The target is glutaredoxin from Dokdonella: MLRRTLLALALVVGTMSVAGAQPALSDIHAPKVTMYATATCGYCAKARTWFTEHDVQWEERDIEKSASAAAEWKAAGGVGTPLIVIGEAKINGFDEAKIGAELAKYAGKRS

The starting binder is a nanobody: QVQLQESGGGLVQPGGSLRLSCAASGFTLSEYSMSWVRQAPGEGREWVSSIRGFFGGTYYADSVKGRFTIARDNVKNTLYLLMDSLKSDDTAVYYCARSKGATGIYDSWGQGTQVTVSS

Modelled complex:
Amino acid sequence: MLRRTLLALALVVGTMSVAGAQPALSDIHAPKVTMYATATCGYCAKARTWFTEHDVQWEERDIEKSASAAAEWKAAGGVGTPLIVIGEAKINGFDEAKIGAELAKYAGKRS
Amino acid sequence: QVQLQESGGGLVQPGGSLRLSCAASGFTLSEYSMSWVRQAPGEGREWVSSIRGFFGGTYYADSVKGRFTIARDNVKNTLYLLMDSLKSDDTAVYYCARSKGATGIYDSWGQGTQVTVSS
Repeated sequence: MLRRTLLALALVVGTMSVAGAQPALSDIHAPKVTMYATATCGYCAKARTWFTEHDVQWEERDIEKSASAAAEWKAAGGVGTPLIVIGEAKINGFDEAKIGAELAKYAGKRS
Repeated sequence: QVQLQESGGGLVQPGGSLRLSCAASGFTLSEYSMSWVRQAPGEGREWVSSIRGFFGGTYYADSVKGRFTIARDNVKNTLYLLMDSLKSDDTAVYYCARSKGATGIYDSWGQGTQVTVSS
């Protein structure tokens, strides 16, 4: 029973695009990631793409739409957008190397 | 250029064990969610197991839970599937795949390695 062109598909599960691969996203060992952003910030858009591609969950706070988000951003030392907070680390700007290095501290060990 | 190459398949008796390897090049394996997906003859592809990129959380299909273990070696940039208590229903070509995001959409695949469980 094939179905590759049957992506619209009638189905049998376990076909194409491999249904149901990801369980619930509440992995309690993942760090909290918060991005302070604006809707039109170009580096914020790059960060959203990068987080999605790397399967990193994040909470987003819009500092133009929320006064409390703006206060948090300022108190955390924000200098522009994005400000990315990973656990206790605060990273001004979309710096892939710093973000990746910080996330890697949470890598689980398996042997 | 992203490449994935599986190895370690073979013929094994029921109850036996195998370790599959997937050597990755062109990217840092630990920064992406990685999956094993299998395809039995005449069947569609079936998700087997995933390991989450940075955080290393592991996930298994119900059909393999408790028997299979996904792991990775970040120094060798290699993904593993340790398969124990193999059954005839586990006979398939096993593929290593890199996820684009968390939705089971895969942007890179290996060529596959054949696992045959037969008495």

The site includes a hydrophobic patch around target W50, V56 and L103, the acidic residues D27, E53 and D55, and a loop bearing V18. Numbering is sequential along each chain, with no antibody scheme. Every structure and binding outcome here is predicted rather than measured. Each round alters the template, the best design so far.

Round 1 makes the substitution F54T in CDR2. Binder F54 rests against target W50, H54, V56, G100 and L103, with a backbone hydrogen bond to A107. The sequence containing F54T is predicted to bind more loosely and is dropped. It cannot be placed reliably on the target, probably because threonine is too small and polar to cover this patch.

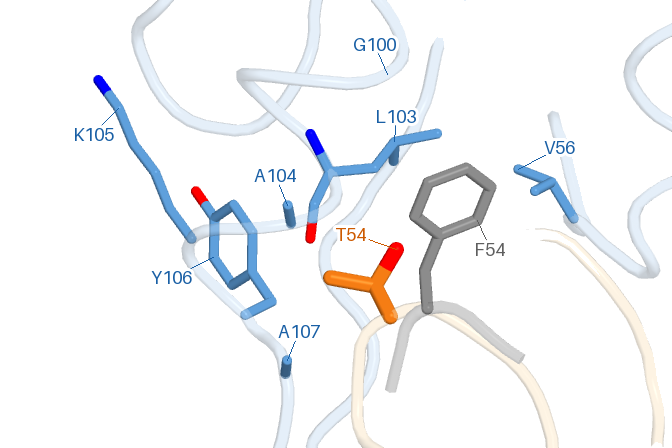
F54T overlaid on the template's pose, with the old side chain gray, the new one orange, and target residues including V56, G100 and L103 blue. Each close-up shows one of several predicted models, with close polar atoms joined by dashes; some don't hold up in repeat predictions, and the text doesn't count them.

Round 2 tries Y32T+Y106F. Binder Y32 in CDR1 touches target H54, and binder Y106 in CDR3 touches target V18. Placed in the template, the pair shifts predicted binding unfavorably and is discarded. The binding position becomes uncertain, and either the lost ring at 32 or the lost hydroxyl at 106 could be responsible.

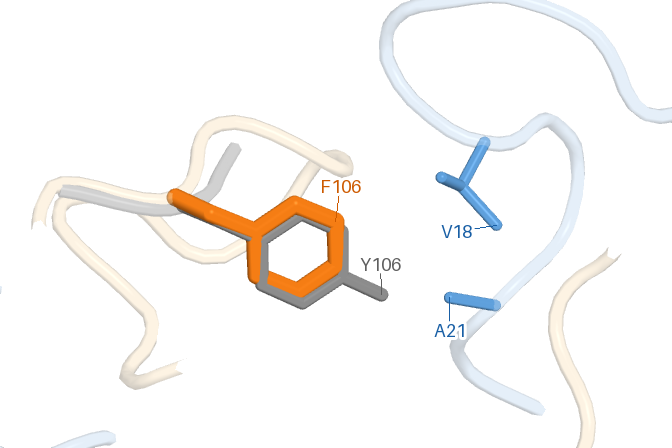
Y106F overlaid on the template's pose, near target V18 and A21.

Round 3 tests F55Y. This CDR2 ring lies against target A30, P31, L103 and Y106, and its backbone bonds to that of G108. Carrying F55Y, the binder is expected to bind better and becomes the template. Y55 keeps those contacts and reaches target D27, while binder Y106 gains a hydrogen bond to target Q22. Tyrosine plausibly suits a hydrophobic surface with a polar rim.

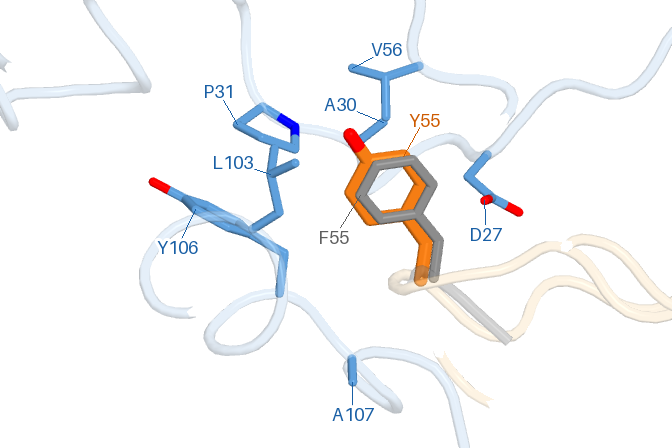
F55Y among target D27, A30, P31, L103 and Y106.

Round 4 introduces S35L+G101L. Binder S35 in CDR1 grazes target Q22, and G101 in CDR3 brushes target T52, E53 and D55. The computed effect on binding is a large reduction, so the template stays. No dependable pose emerges, and leucine may be too bulky and nonpolar for one or both polar surroundings.

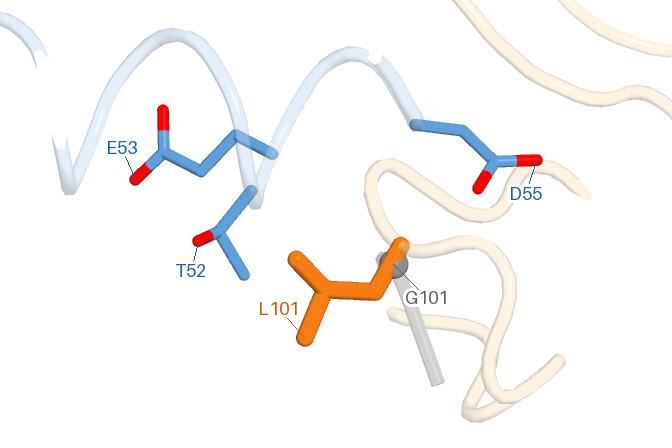
G101L overlaid on the template's pose, beside target T52, E53 and D55.

Round 5 makes Y32F+S99Q. Binder Y32 leans on target H54, while S99 in CDR3 just reaches target E53. The sequence containing both is predicted to bind more tightly and becomes the template. F32 still meets H54, suggesting that the ring suffices, and the longer Q99 lightly touches target L25, E53 and D55. Binder K100 and G101 gain contacts with E53, though binder R45 loses one with target V18. A closer CDR3 fit may explain the gain, but neither substitution is tested alone.

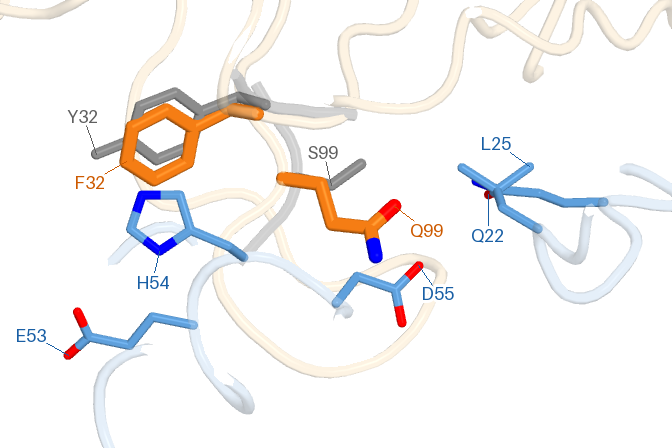
Y32F+S99Q with target L25, E53, H54 and D55.

Round 6 tries K100R+I105T in CDR3. Binder K100 lies against target E53, and I105 has no lasting contact. In the template, the pair shifts modelled binding favorably and is kept. R100 adds a salt bridge to E53, while T105 still lacks a stable partner. The bridge is a plausible cause, although T105 may contribute indirectly.

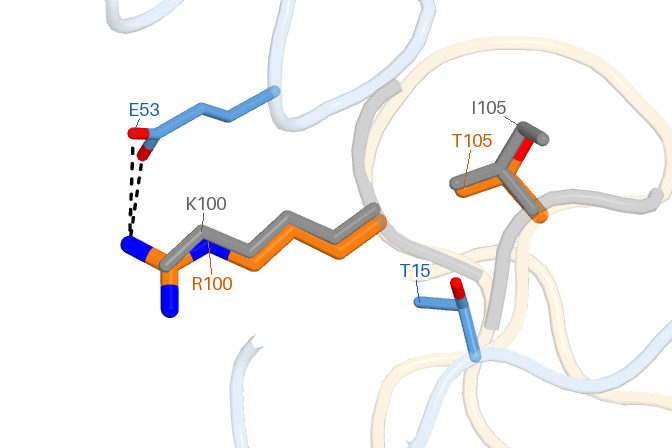
K100R+I105T with target T15 and E53.

Round 7 tests G53A+G57T in CDR2. Binder G53 makes no persistent contact, and G57 skims target D27. Carrying both, the binder is predicted to bind better and takes over as template. T57 sits against D27 and hydrogen-bonds to it, A53 grazes target H54, and binder S33 gains packing and a hydrogen bond with target D55. These additions apparently outweigh the contacts lost by binder F54, Q99 and G101 with target H54, D55 and E53, respectively.

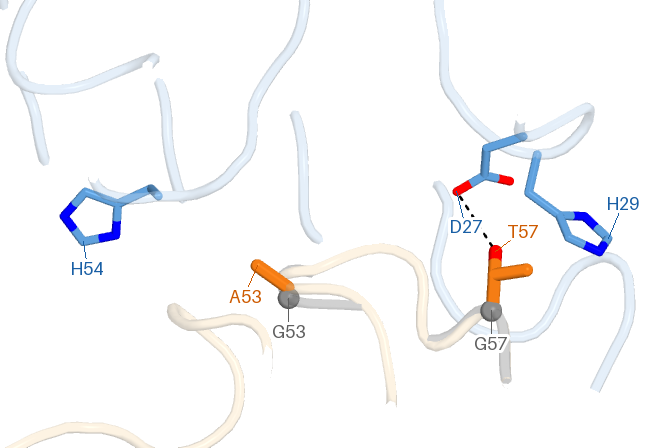
G53A+G57T near target D27, H29 and H54, with the earlier binder overlaid on the new pose.

Round 8 makes R100H, replacing the arginine that forms a salt bridge with target E53. The predicted effect on binding is a reduction, so R100 stays. Histidine still touches E53 but forms no bridge, likely because it is shorter and mostly uncharged.

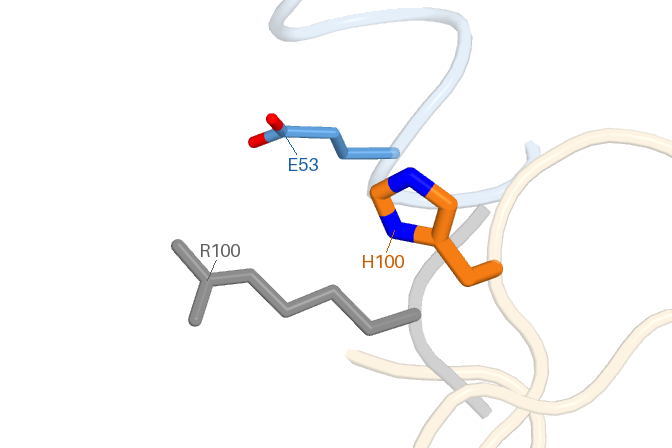
R100H beside target E53.

Round 9 introduces Q99K+G104T in CDR3. Binder Q99 lightly touches target Q22, E53 and D55, and G104 brushes target T15 and S17. This sequence is expected to bind more loosely and is set aside. K99 forms a salt bridge with D55 and binder F54 regains target H54, while T104 holds no steady contact. The contacts do not readily explain the loss, showing that a new salt bridge guarantees little.

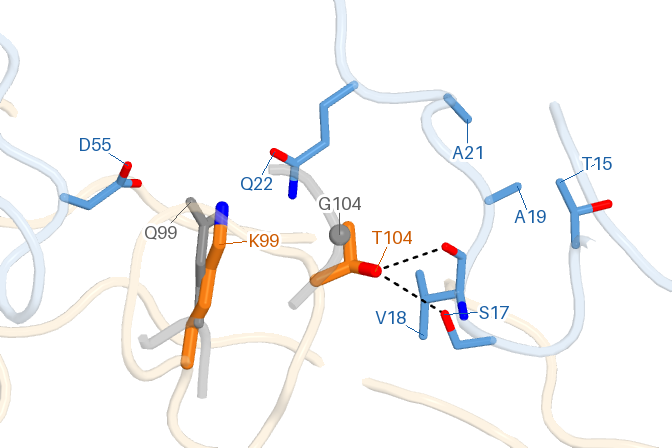
Q99K+G104T with target T15, S17, Q22 and D55.

Round 10 tries A53V+R100D. Binder A53 grazes target H54, and R100 pairs with target E53. Placed in the template, these substitutions shift predicted binding very unfavorably and are dropped. The complex has no reliable arrangement. Aspartate probably repels E53, and valine may add crowding near H54.

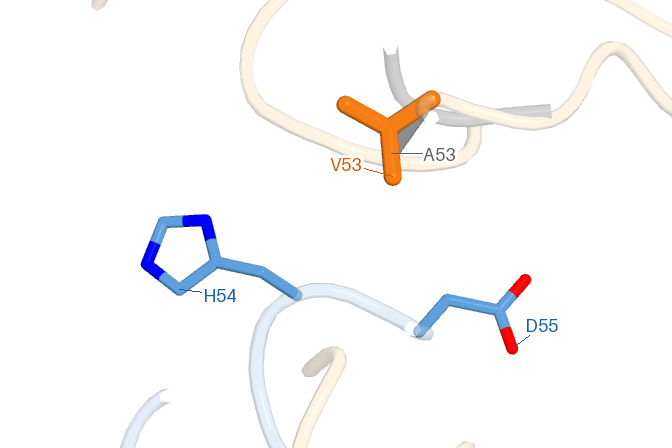
A53V overlaid on the template's pose, near target H54 and D55.

Round 11 tests S30G+F32Y in CDR1. Binder S30 has no stable partner, and F32 rests on target H54. Carrying the pair, the binder is predicted to bind much like the template, which is retained. G30 makes no steady contact and Y32 still meets H54, so either aromatic ring seems acceptable.

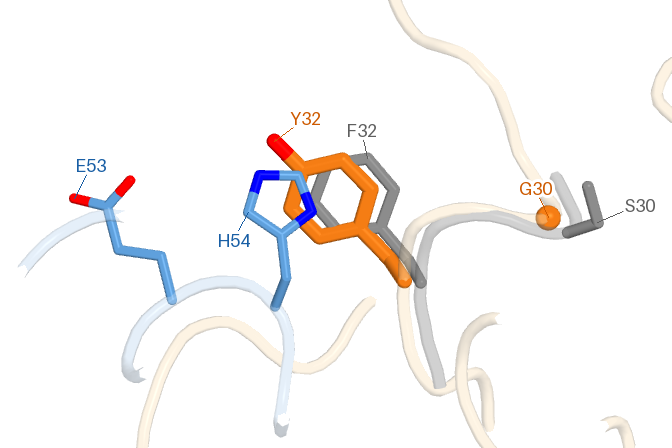
S30G+F32Y near target E53 and H54.

Round 12 makes Y55F+Q99R. Binder Y55 covers target A30, P31, L103 and Y106, while Q99 skims target Q22, E53 and D55. The modelled effect on binding is a large reduction, and neither is kept. F55 preserves the ring's contacts, R99 lies against target L25, and binder S33 loses its packing with D55. Undoing round 3 probably costs something, and the bulky arginine may also disturb the fit around D55.

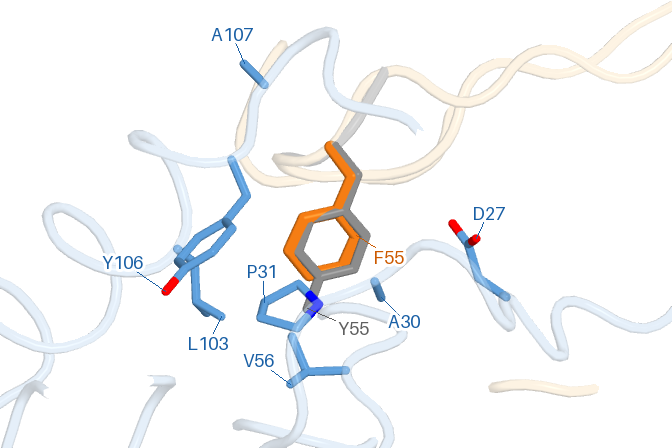
Y55F among target D27, A30, P31, L103 and Y106.

Round 13 introduces S33Q+F54Y. Binder S33 hydrogen-bonds to target D55, and F54 nestles among target W50, V56, G100 and L103. The sequence containing both is predicted to bind far more loosely and is discarded. Its placement is uncertain. Glutamine may be too long for the D55 contact, or the tyrosine hydroxyl may be costly to bury in the hydrophobic patch.

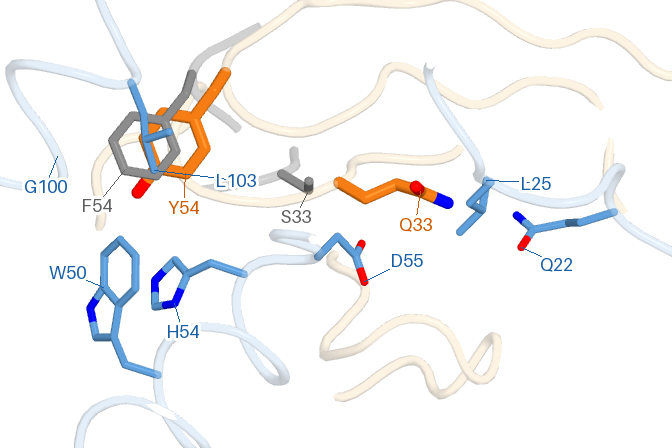
S33Q+F54Y overlaid on the template's pose, with target W50, D55, G100 and L103.

Round 14 tries F32Y+T57K. Binder F32 touches target H54, and T57 hydrogen-bonds to target D27. In the template, the pair shifts computed binding sharply for the worse and is rejected. Y32 keeps its contact and binder G101 regains a backbone bond to target E53, but K57 touches D27 without the hydrogen bond. Since F32Y is tolerated in round 11, T57K is the likelier cause, despite bringing a positive charge to an acid.

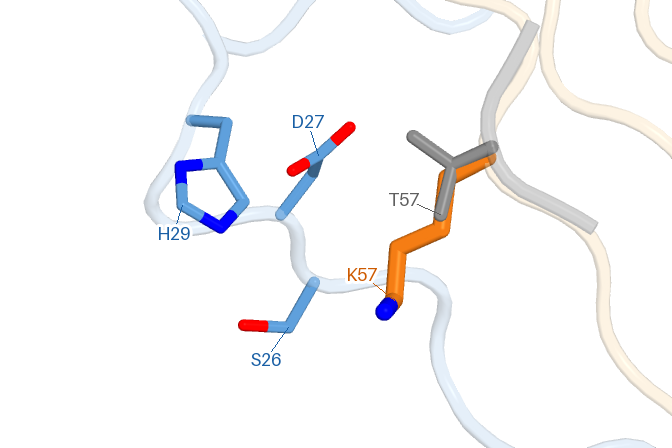
T57K beside target S26, D27 and H29.

Round 15 tests E31Q+R100K. Binder E31 bonds through its backbone to target H54, and R100 bridges to target E53. Carrying both, the binder is expected to bind about as well as the template, which stays. Q31 keeps the backbone bond, and K100 touches E53 without a salt bridge. A long, positive side chain may therefore matter more than the bridge itself, which tempers the reading of round 6.

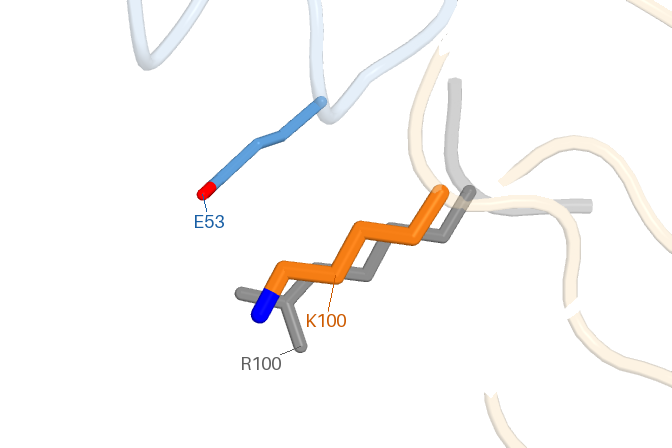
R100K beside target E53.

Round 16 makes S50T+Y106I. Binder S50 in CDR2 grazes target Q22, and binder Y106 rests on target V18. The predicted effect on binding is a large reduction, so the template is unchanged. Both new residues keep those contacts, but binder R100 loses its salt bridge to target E53. That alone hardly explains so large a drop, and the branched side chains may be altering loop shape.

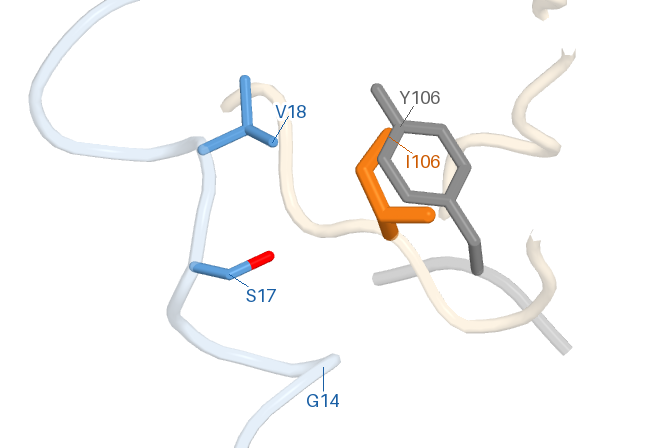
Y106I near target G14, S17 and V18.

Round 17 introduces F54L+R100G. Binder F54 contacts target W50, V56, G100 and L103, and R100 pairs with target E53. This sequence is predicted to bind far more loosely and is dropped. No trustworthy pose results, plausibly because leucine covers the patch less well while glycine removes the charged side chain altogether.

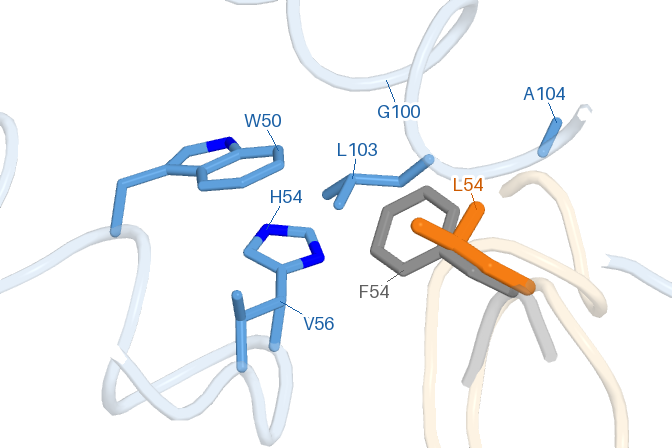
F54L overlaid on the template's pose, among target W50, V56, G100 and L103.

The best design is the template from round 7, which carries Y32F+G53A+F55Y+G57T+S99Q+K100R+I105T. It has a confidently modelled interface and is predicted to bind far better than the start.

Its sequence is: QVQLQESGGGLVQPGGSLRLSCAASGFTLSEFSMSWVRQAPGEGREWVSSIRAFYGTTYYADSVKGRFTIARDNVKNTLYLLMDSLKSDDTAVYYCARQRGATGTYDSWGQGTQVTVSS

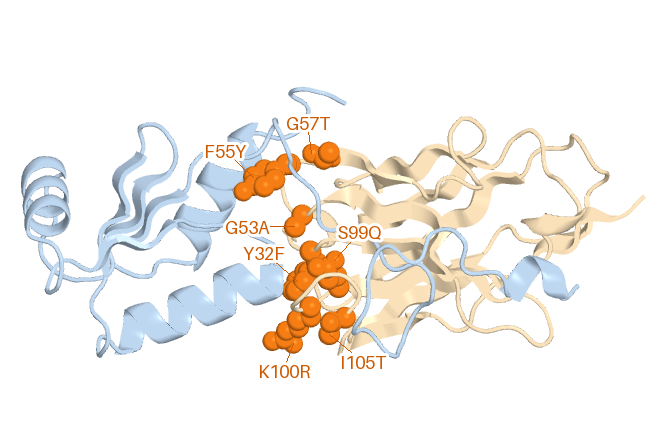
The final complex, with the target pale blue, the binder pale orange and side chains that differ from the start as orange spheres.

Against this target, the predictions favor two aromatic rings in CDR2: phenylalanine at 54 for the patch around target W50, V56 and L103, and tyrosine at 55 against target A30, P31 and Y106. They favor short hydroxyl side chains at binder 33 and 57 to hydrogen-bond with target D55 and D27, with binder R52 bridging both acids, and a long, positive residue at binder 100 facing target E53. An aromatic ring at binder 32 meets target H54, while binder V37, Y106 and W109 gather around target V18.

The predictions disfavor threonine at binder 54 and histidine at 100. Other warnings come from paired substitutions and are less certain: leucine or tyrosine at 54, aspartate or glycine at 100, positive residues at 57 or 99, added bulk at 33, 35 or 101, and replacement of binder Y106.